Target, sporulation initiation phosphotransferase F from Rhodobacterales: MSHIYVADDNTEFAEFLATVARREGWTVSLCSNGIELLEKLKLEDGPAFVLVDINMPEMNGIEVIDDMSEIDRPLRVRFVTGGSDATLLAAKMIASARSLSVGRSVFKPVTLDAFRKLLKEEHAELAAL

Starting design, a 63-residue minibinder: SMTKEERDFLYRAFKKIARDFGELYDSEMKNGDGSAASKAKLKFYRDNYLLAMGIAQKLANMQ

Structure prediction before any mutation:
């Protein structure tokens, strides 16, 4: 069973993604910051997809990357952003230096169809880990 | 526009990134076998090192 962690402090956006992911057969964990994300990731085993907003408060997506890379789970990661900037580039470069498996970045707003396609892609990626 | 706090954070992040890729480059220079795969890694590490250093310098110049 595929497990997605959605780390984003925008409650309405996170619940939208959770609703879609559950309909697509995913188990969903919602996290409002990087600290909560890391805590929840450590409670479970096995492969997981992490969708993380690079700009959330209290340990944003950049700050969490090093700690995520130390978790003993096969992880697929995608960064979510409202715009293109140096923050996204830094996140991708740190993740690359840590050999994290990172997919294409996700730019807000996210359509239903784009997210469904993304979930199919990540399901396949997790199966290959 | 970027705040001073954001600029300072990103400056430190890109300096750290450059250090990380520099270490990866040095390790591959020491331990690599000269294969096409090893040369591709060296190019990748060097390119990312240079990019991170360039961005850090631009951020420093904004102060």
């Amino acid at each position: 069973m595929s497990h997605i962690y959605v780390a984003d402090d925008n409650t309405e956006f996170a619940e939208f993604l959770a609703t879609v992911a559950r309909r697509e057969g995913w188990t969903v964990s919602l996290c409002s910051n990087g600290i909560e994300l890391l805590e929840k990731l450590k409670l479970e085993d096995g492969p997981a997809f992490v969708l993380v907003d690079i700009n959330m408060p209290e340990m944003n997506g950049i700050e969490v990357i090093d700690d995520m890379s130390e978790i003993d789970r096969p992880l697929r990661v995608r960064f979510v952003t409202g715009g293109s900037d140096a923050t996204l580039l830094a996140a991708k470069m740190i993740a690359s230096a840590r050999s994290l498996s990172v997919g294409r970045s996700v730019f807000k707003p996210v359509t239903l169809d784009a997210f469904r396609k993304l979930l199919k892609e990540e399901h396949a990626e997790l199966a290959a880990l | 526009s970027m705040t001073k706090e954001e600029r300072d954070f990103l400056y430190r992040a890109f300096k750290k990134i450059a250090r990380d890729f520099g270490e990866l480059y040095d390790s591959e220079m020491k331990n690599g076998d000269g294969s096409a795969a090893s040369k591709a890694k060296l190019k990748f590490y060097r390119d990312n090192y240079l990019l991170a250093m360039g961005i850090a310098q631009k951020l420093a110049n904004m102060q």

The site was a helical surface of the target, where a nonpolar patch (Ile62, Ala86, Leu89, Ala90, Met93, Ile94 and Ala97) lay beside the charged Asp66 and Arg98. Binder helix 1 made most of the contacts, while helix 2 met target Leu89 and Met93. All structures and binding effects described here were predicted by a model, not measured in the laboratory. Each round made replacements in the parent, meaning the best binder up to that point.

## Round 1

D20Y replaced a helix 1 aspartate that formed a salt bridge with target Arg98. The change was computed to be favorable and was carried forward. Binder Tyr20 hydrogen-bonded to target Asp66 and Arg98 and packed against both, as well as Ala97. Elsewhere, binder Phe14 lost contact with target Met93, and binder Lys16 no longer lay near the like-charged Arg98. Tyrosine probably suited this boundary between polar and nonpolar surface by combining a hydroxyl with a broad ring.

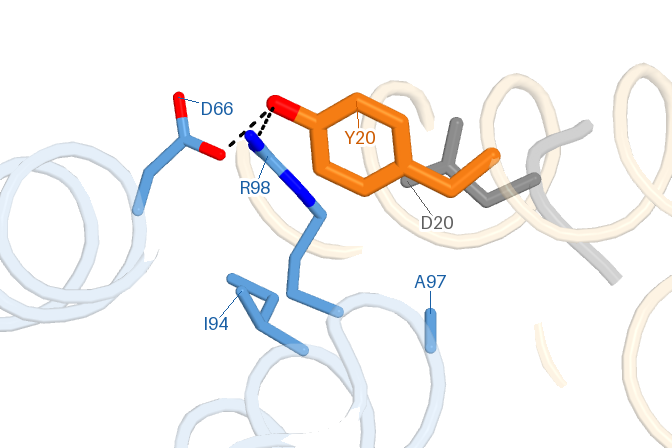
D20Y is shown with target Asp66, Ile94, Ala97 and Arg98, the old side chain in gray, the new in orange and target residues in blue. Dashes in these pictures mark polar contacts in a single prediction; only those that persist from model to model count as bonds in the text.

## Round 2

L24Y exchanged the helix 1 leucine resting on target Ala97 for tyrosine. The variant came out behind in the prediction. It could not be placed reliably on the target, perhaps because the longer, rigid side chain fitted poorly against Ala97.

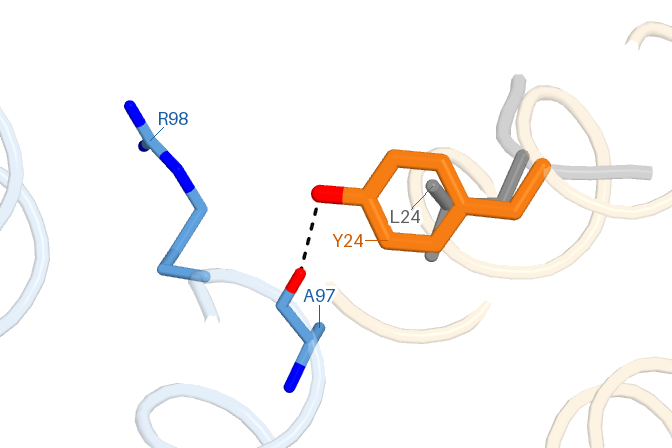
L24Y is shown beside target Ala97 and Arg98.

## Round 3

F9W, Y20V and A52M altered, respectively, a contact with target Ile62, the hydrogen bonds to target Asp66 and Arg98, and a helix 2 residue grazing target Met93. Together they were computed to be strongly unfavorable. No dependable binding mode emerged. Valine's inability to keep those hydrogen bonds may have contributed, as may crowding by the larger residues.

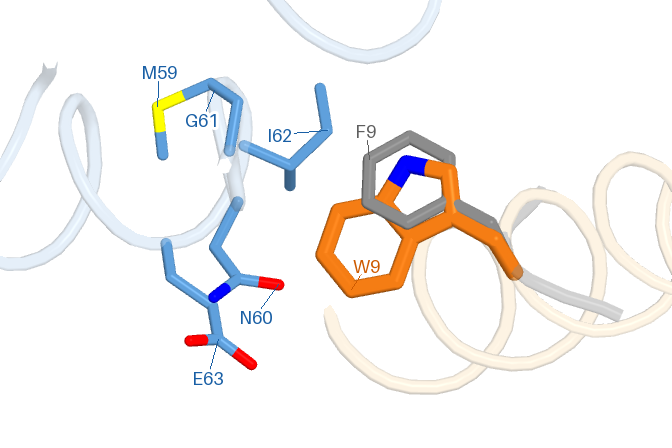
F9W is overlaid on the parent's pose near target Met59, Ile62 and Glu63.

## Round 4

I17A shortened a helix 1 side chain lying on target Ala90, Met93 and Ile94, Y20E removed the ring spanning target Asp66 and Arg98, and A36S lay outside the interface. In the prediction, this design came out behind. Binder Ala17 only grazed the target, although Phe14 and Lys16 gained packing. Binder Glu20 formed a salt bridge with Arg98 but approached Asp66, so charge repulsion and loss of the ring were plausible costs.

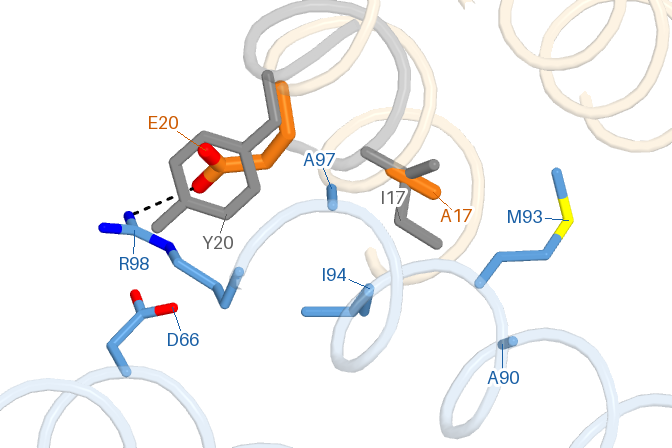
Y20E and I17A are shown with target Asp66, Met93, Ile94 and Arg98.

## Round 5

L10I, F14L and F21Y changed helix 1 residues that touched, in turn, target Ala86, the Leu89 and Ala90 pair, and Ala97. The combination came out far behind in the prediction. Its placement was uncertain, suggesting that side-chain shape mattered even among chemically similar residues.

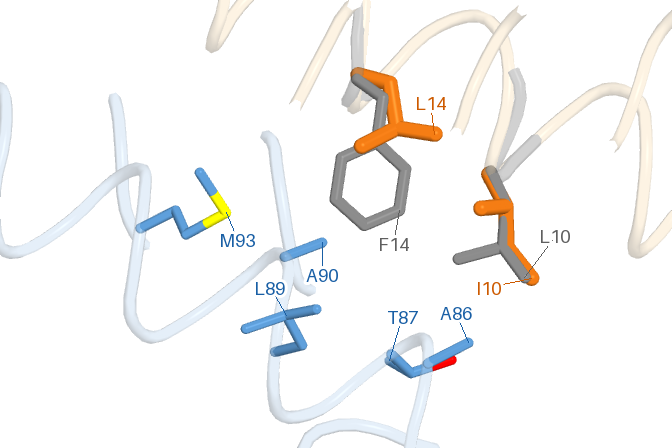
L10I and F14L are overlaid on the parent's pose beside target Ala86, Leu89 and Ala90.

## Round 6

L10F, A13T and A52R enlarged binder residues that met target Ala86, Ile62 and, marginally, Met93. The computed effect was very unfavorable. The model found no convincing complex, possibly because these positions had little room for added bulk.

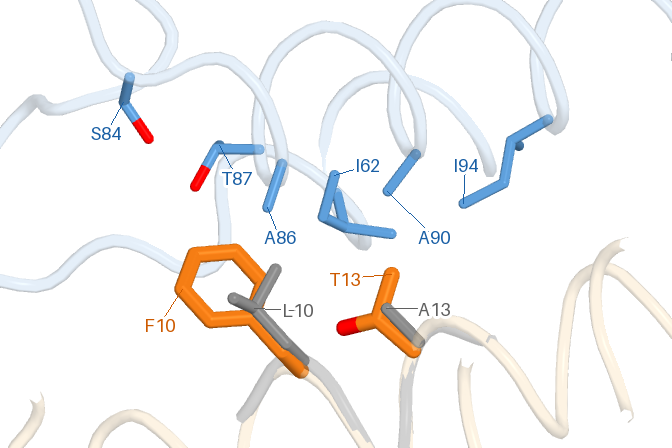
L10F and A13T are superimposed on the parent's pose near target Ile62, Ala86 and Thr87.

## Round 7

I17V trimmed the side chain over target Ala90, Met93 and Ile94, while F21Y and L24V changed residues touching target Ala97. The prediction put this variant far behind the parent. Its orientation was unresolved; disturbed packing around Ala97 was one possible cause, but no replacement was tested separately.

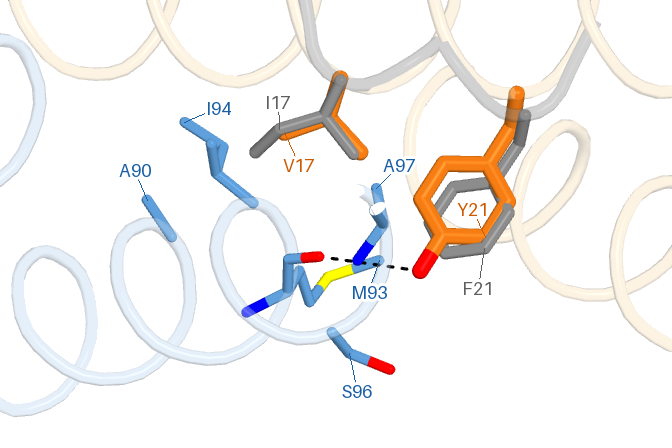
I17V and F21Y are shown with target Ala90, Met93, Ile94 and Ala97.

## Round 8

F14M, Y20R and L24I replaced the ring on target Leu89 and Ala90, the tyrosine bonded to target Asp66 and Arg98, and the leucine on target Ala97. The set was computed to be highly unfavorable. No trustworthy contacts could be assigned. Lost aromatic packing, or a new positive charge near Arg98, might have been responsible.

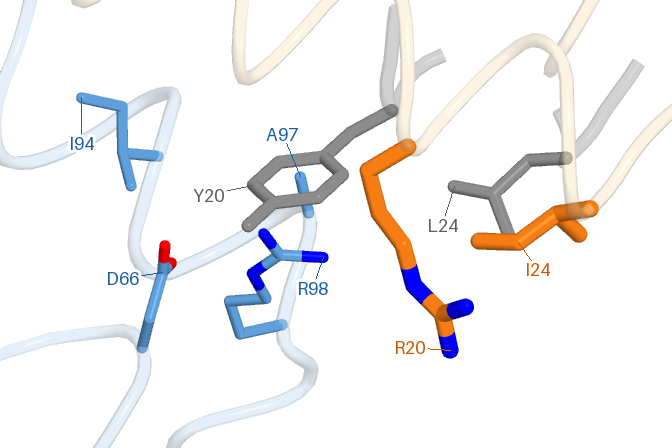
Y20R and L24I are shown near target Asp66, Ala97 and Arg98.

## Round 9

I17F alone put a ring where isoleucine had contacted target Ala90, Met93 and Ile94. It came out far behind in the prediction. The binder had no well-defined position, consistent with a space too tight for phenylalanine.

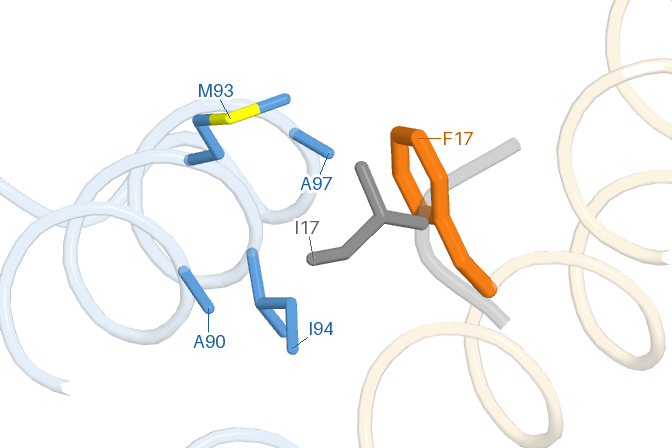
I17F is shown facing target Ala90, Met93 and Ile94.

## Round 10

F14D, K16M and L51F changed the ring on target Leu89 and Ala90, the helix 1 lysine paired with target Asp66, and a helix 2 leucine on target Met93. This was computed to be strongly unfavorable. No reliable complex resulted. A carboxylate facing nonpolar surface and a missing salt bridge were both likely liabilities.

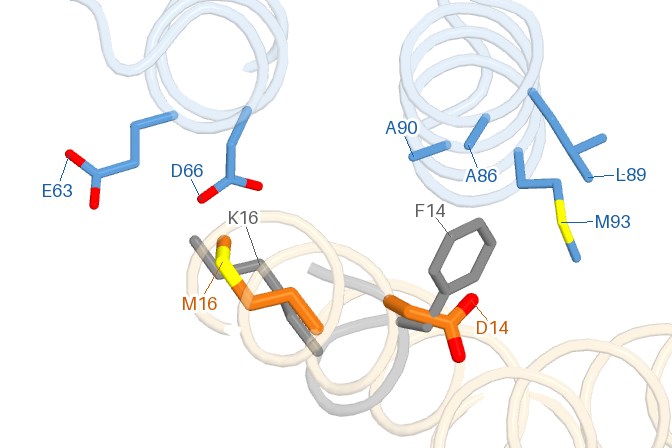
F14D and K16M are overlaid on the parent's pose with target Asp66, Leu89 and Ala90.

## Round 11

I17A again shortened the isoleucine on target Ala90, Met93 and Ile94, now alongside D8E in helix 1 and A37E in helix 2, both at positions without stable target contacts. The design came out far ahead in the prediction, and all three replacements entered the parent. Neither glutamate engaged the target steadily, and binder Ala17 only brushed Met93 and Ile94. However, binder Phe14 regained Met93 and Tyr20 added packing on Ile94.

A small residue at position 17 may have let the flanking rings settle against the target, a benefit that round 4, lacking Tyr20, could not fully have shared. The gain could not be assigned to I17A alone, and direct contacts explained no contribution from the glutamates.

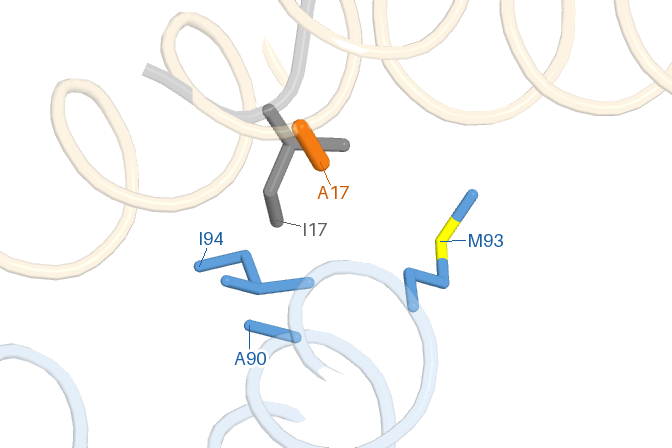
I17A is shown opposite target Ala90, Met93 and Ile94.

## Round 12

F14L removed the ring that now covered target Leu89, Ala90 and Met93. This single replacement was computed to be very unfavorable. The variant could not be positioned with confidence, suggesting that a smaller hydrophobic group could not stand in for the flat aromatic face.

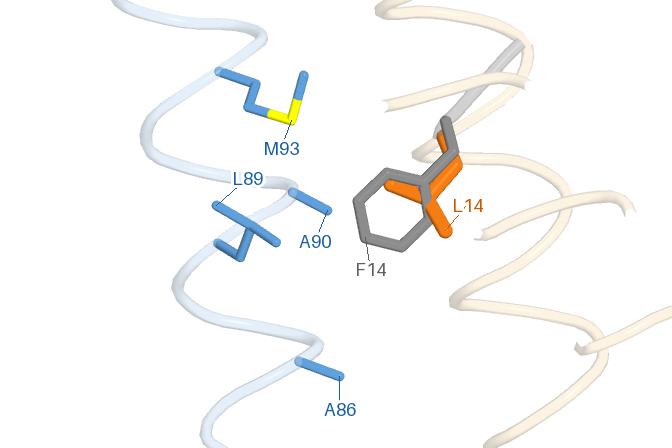
F14L is shown with target Leu89, Ala90 and Met93.

## Round 13

L10H and F14H replaced the leucine on target Ala86 and Thr87 and the phenylalanine on target Leu89, Ala90 and Met93; L51W enlarged another Met93 partner. The result fell far behind in the prediction. Its binding geometry remained uncertain. Polar histidines probably matched this largely nonpolar patch poorly, though tryptophan's bulk could also have interfered.

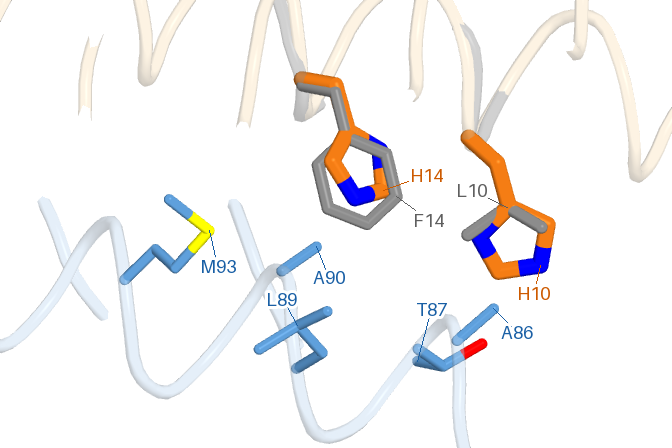
F14H and L10H are superimposed on the parent's pose near target Ala86, Thr87, Leu89 and Met93.

## Round 14

L51K changed the helix 2 leucine on target Met93, while N31Y and K58E affected residues with no persistent target contact. The computed effect was roughly neutral, and the parent was retained. Binder Lys51 lay against target Leu89 and Met93, while the other two stayed off the interface. Lysine's hydrocarbon stem may have substituted for leucine.

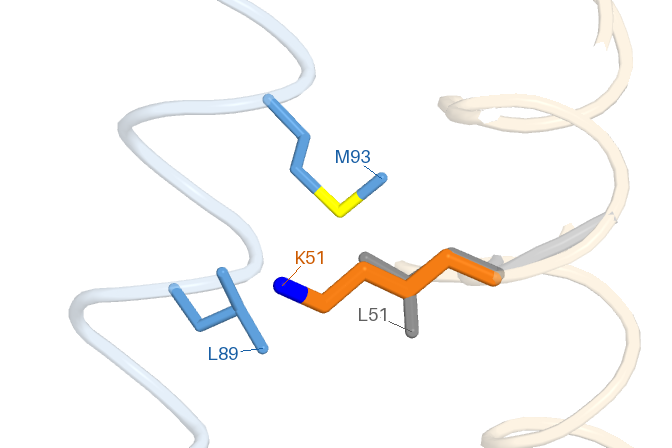
L51K is shown beside target Leu89 and Met93.

## Round 15

F9V, L10D and L51V altered the binder's contacts with target Ile62, with Ala86 and Thr87, and with Met93, respectively. The variant came out far behind in the prediction. Binder Val9 lost Ile62, Asp10 hydrogen-bonded to Thr87, Val51 kept Met93, and Phe14 gained Ala86. The new interactions apparently did not compensate for reduced nonpolar packing early in helix 1.

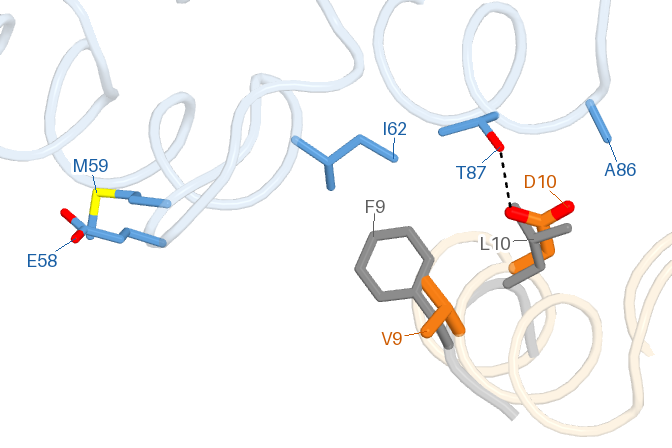
L10D and F9V are shown with target Ile62, Ala86 and Thr87.

## Round 16

K16N replaced the lysine that formed a salt bridge with target Asp66 and leaned on target Ile94. It was computed to be strongly unfavorable. Binder Asn16 scarcely reached Asp66, suggesting that lysine's charge, its length or both were important.

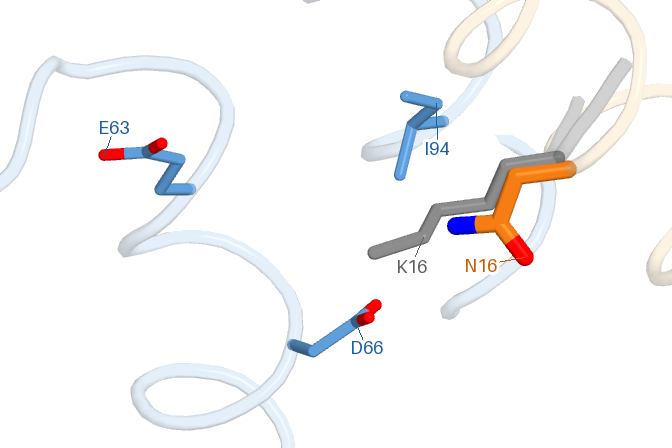
K16N is shown near target Glu63, Asp66 and Ile94.

## Round 17

L24K introduced a charge where leucine had covered target Ala97. The prediction placed it far behind. Binder Lys24 hydrogen-bonded to target Ser99 instead, while binder Ala17 and Phe21 gained packing on target Met93 and Ser96, respectively. These additions seemingly counted for less than leucine's nonpolar fit on Ala97.

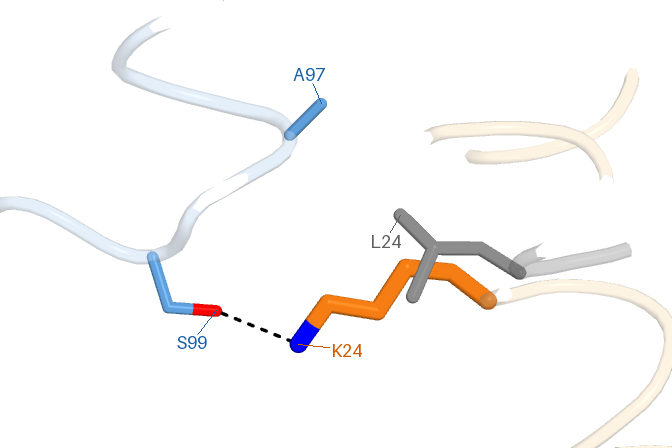
L24K is shown with target Ala97 and Ser99.

## The resulting design

The best design came from round 11 and carried D8E, I17A, D20Y and A37E. It came out far ahead of the starting design in the prediction, with a confidently modelled interface.

Final sequence: SMTKEEREFLYRAFKKAARYFGELYDSEMKNGDGSAESKAKLKFYRDNYLLAMGIAQKLANMQ

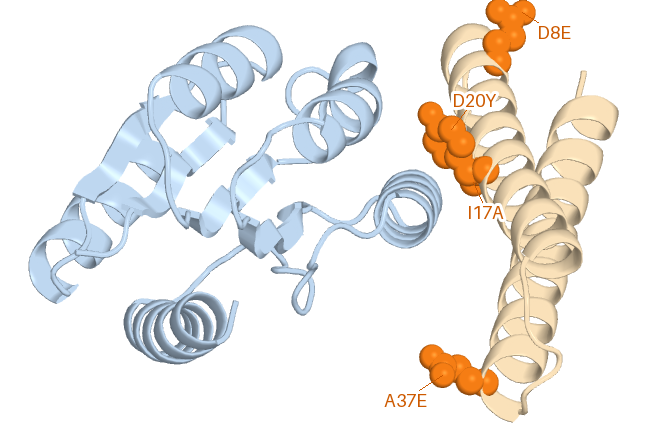
The whole complex is shown with the target in pale blue, the binder in pale orange and side chains differing from the start as orange spheres.

For this target, the predictions favored a closely fitted nonpolar face on binder helix 1: Phe9 and Ala13 on target Ile62, Leu10 on target Ala86 and Thr87, Phe14 across target Leu89, Ala90 and Met93, and Phe21 and Leu24 on target Ala97. At the charged edge, they favored binder Lys16 paired with target Asp66, and binder Tyr20 bridging Asp66 and Arg98. Single replacements supported the choices at positions 14, 16, 20 and 24, whereas alanine at 17 was favored only alongside Tyr20 and the two new glutamates. On helix 2, Asn48, Leu51 and Ala52 covered target Met93, and position 51 appeared to tolerate lysine.

The predictions argued against a bulky ring at binder position 17, loss of the ring at 14 or 20, a short neutral residue at 16, and tyrosine or lysine at 24. More tentatively, since the evidence came from combined replacements, they also disfavored polar side chains at 10 and 14.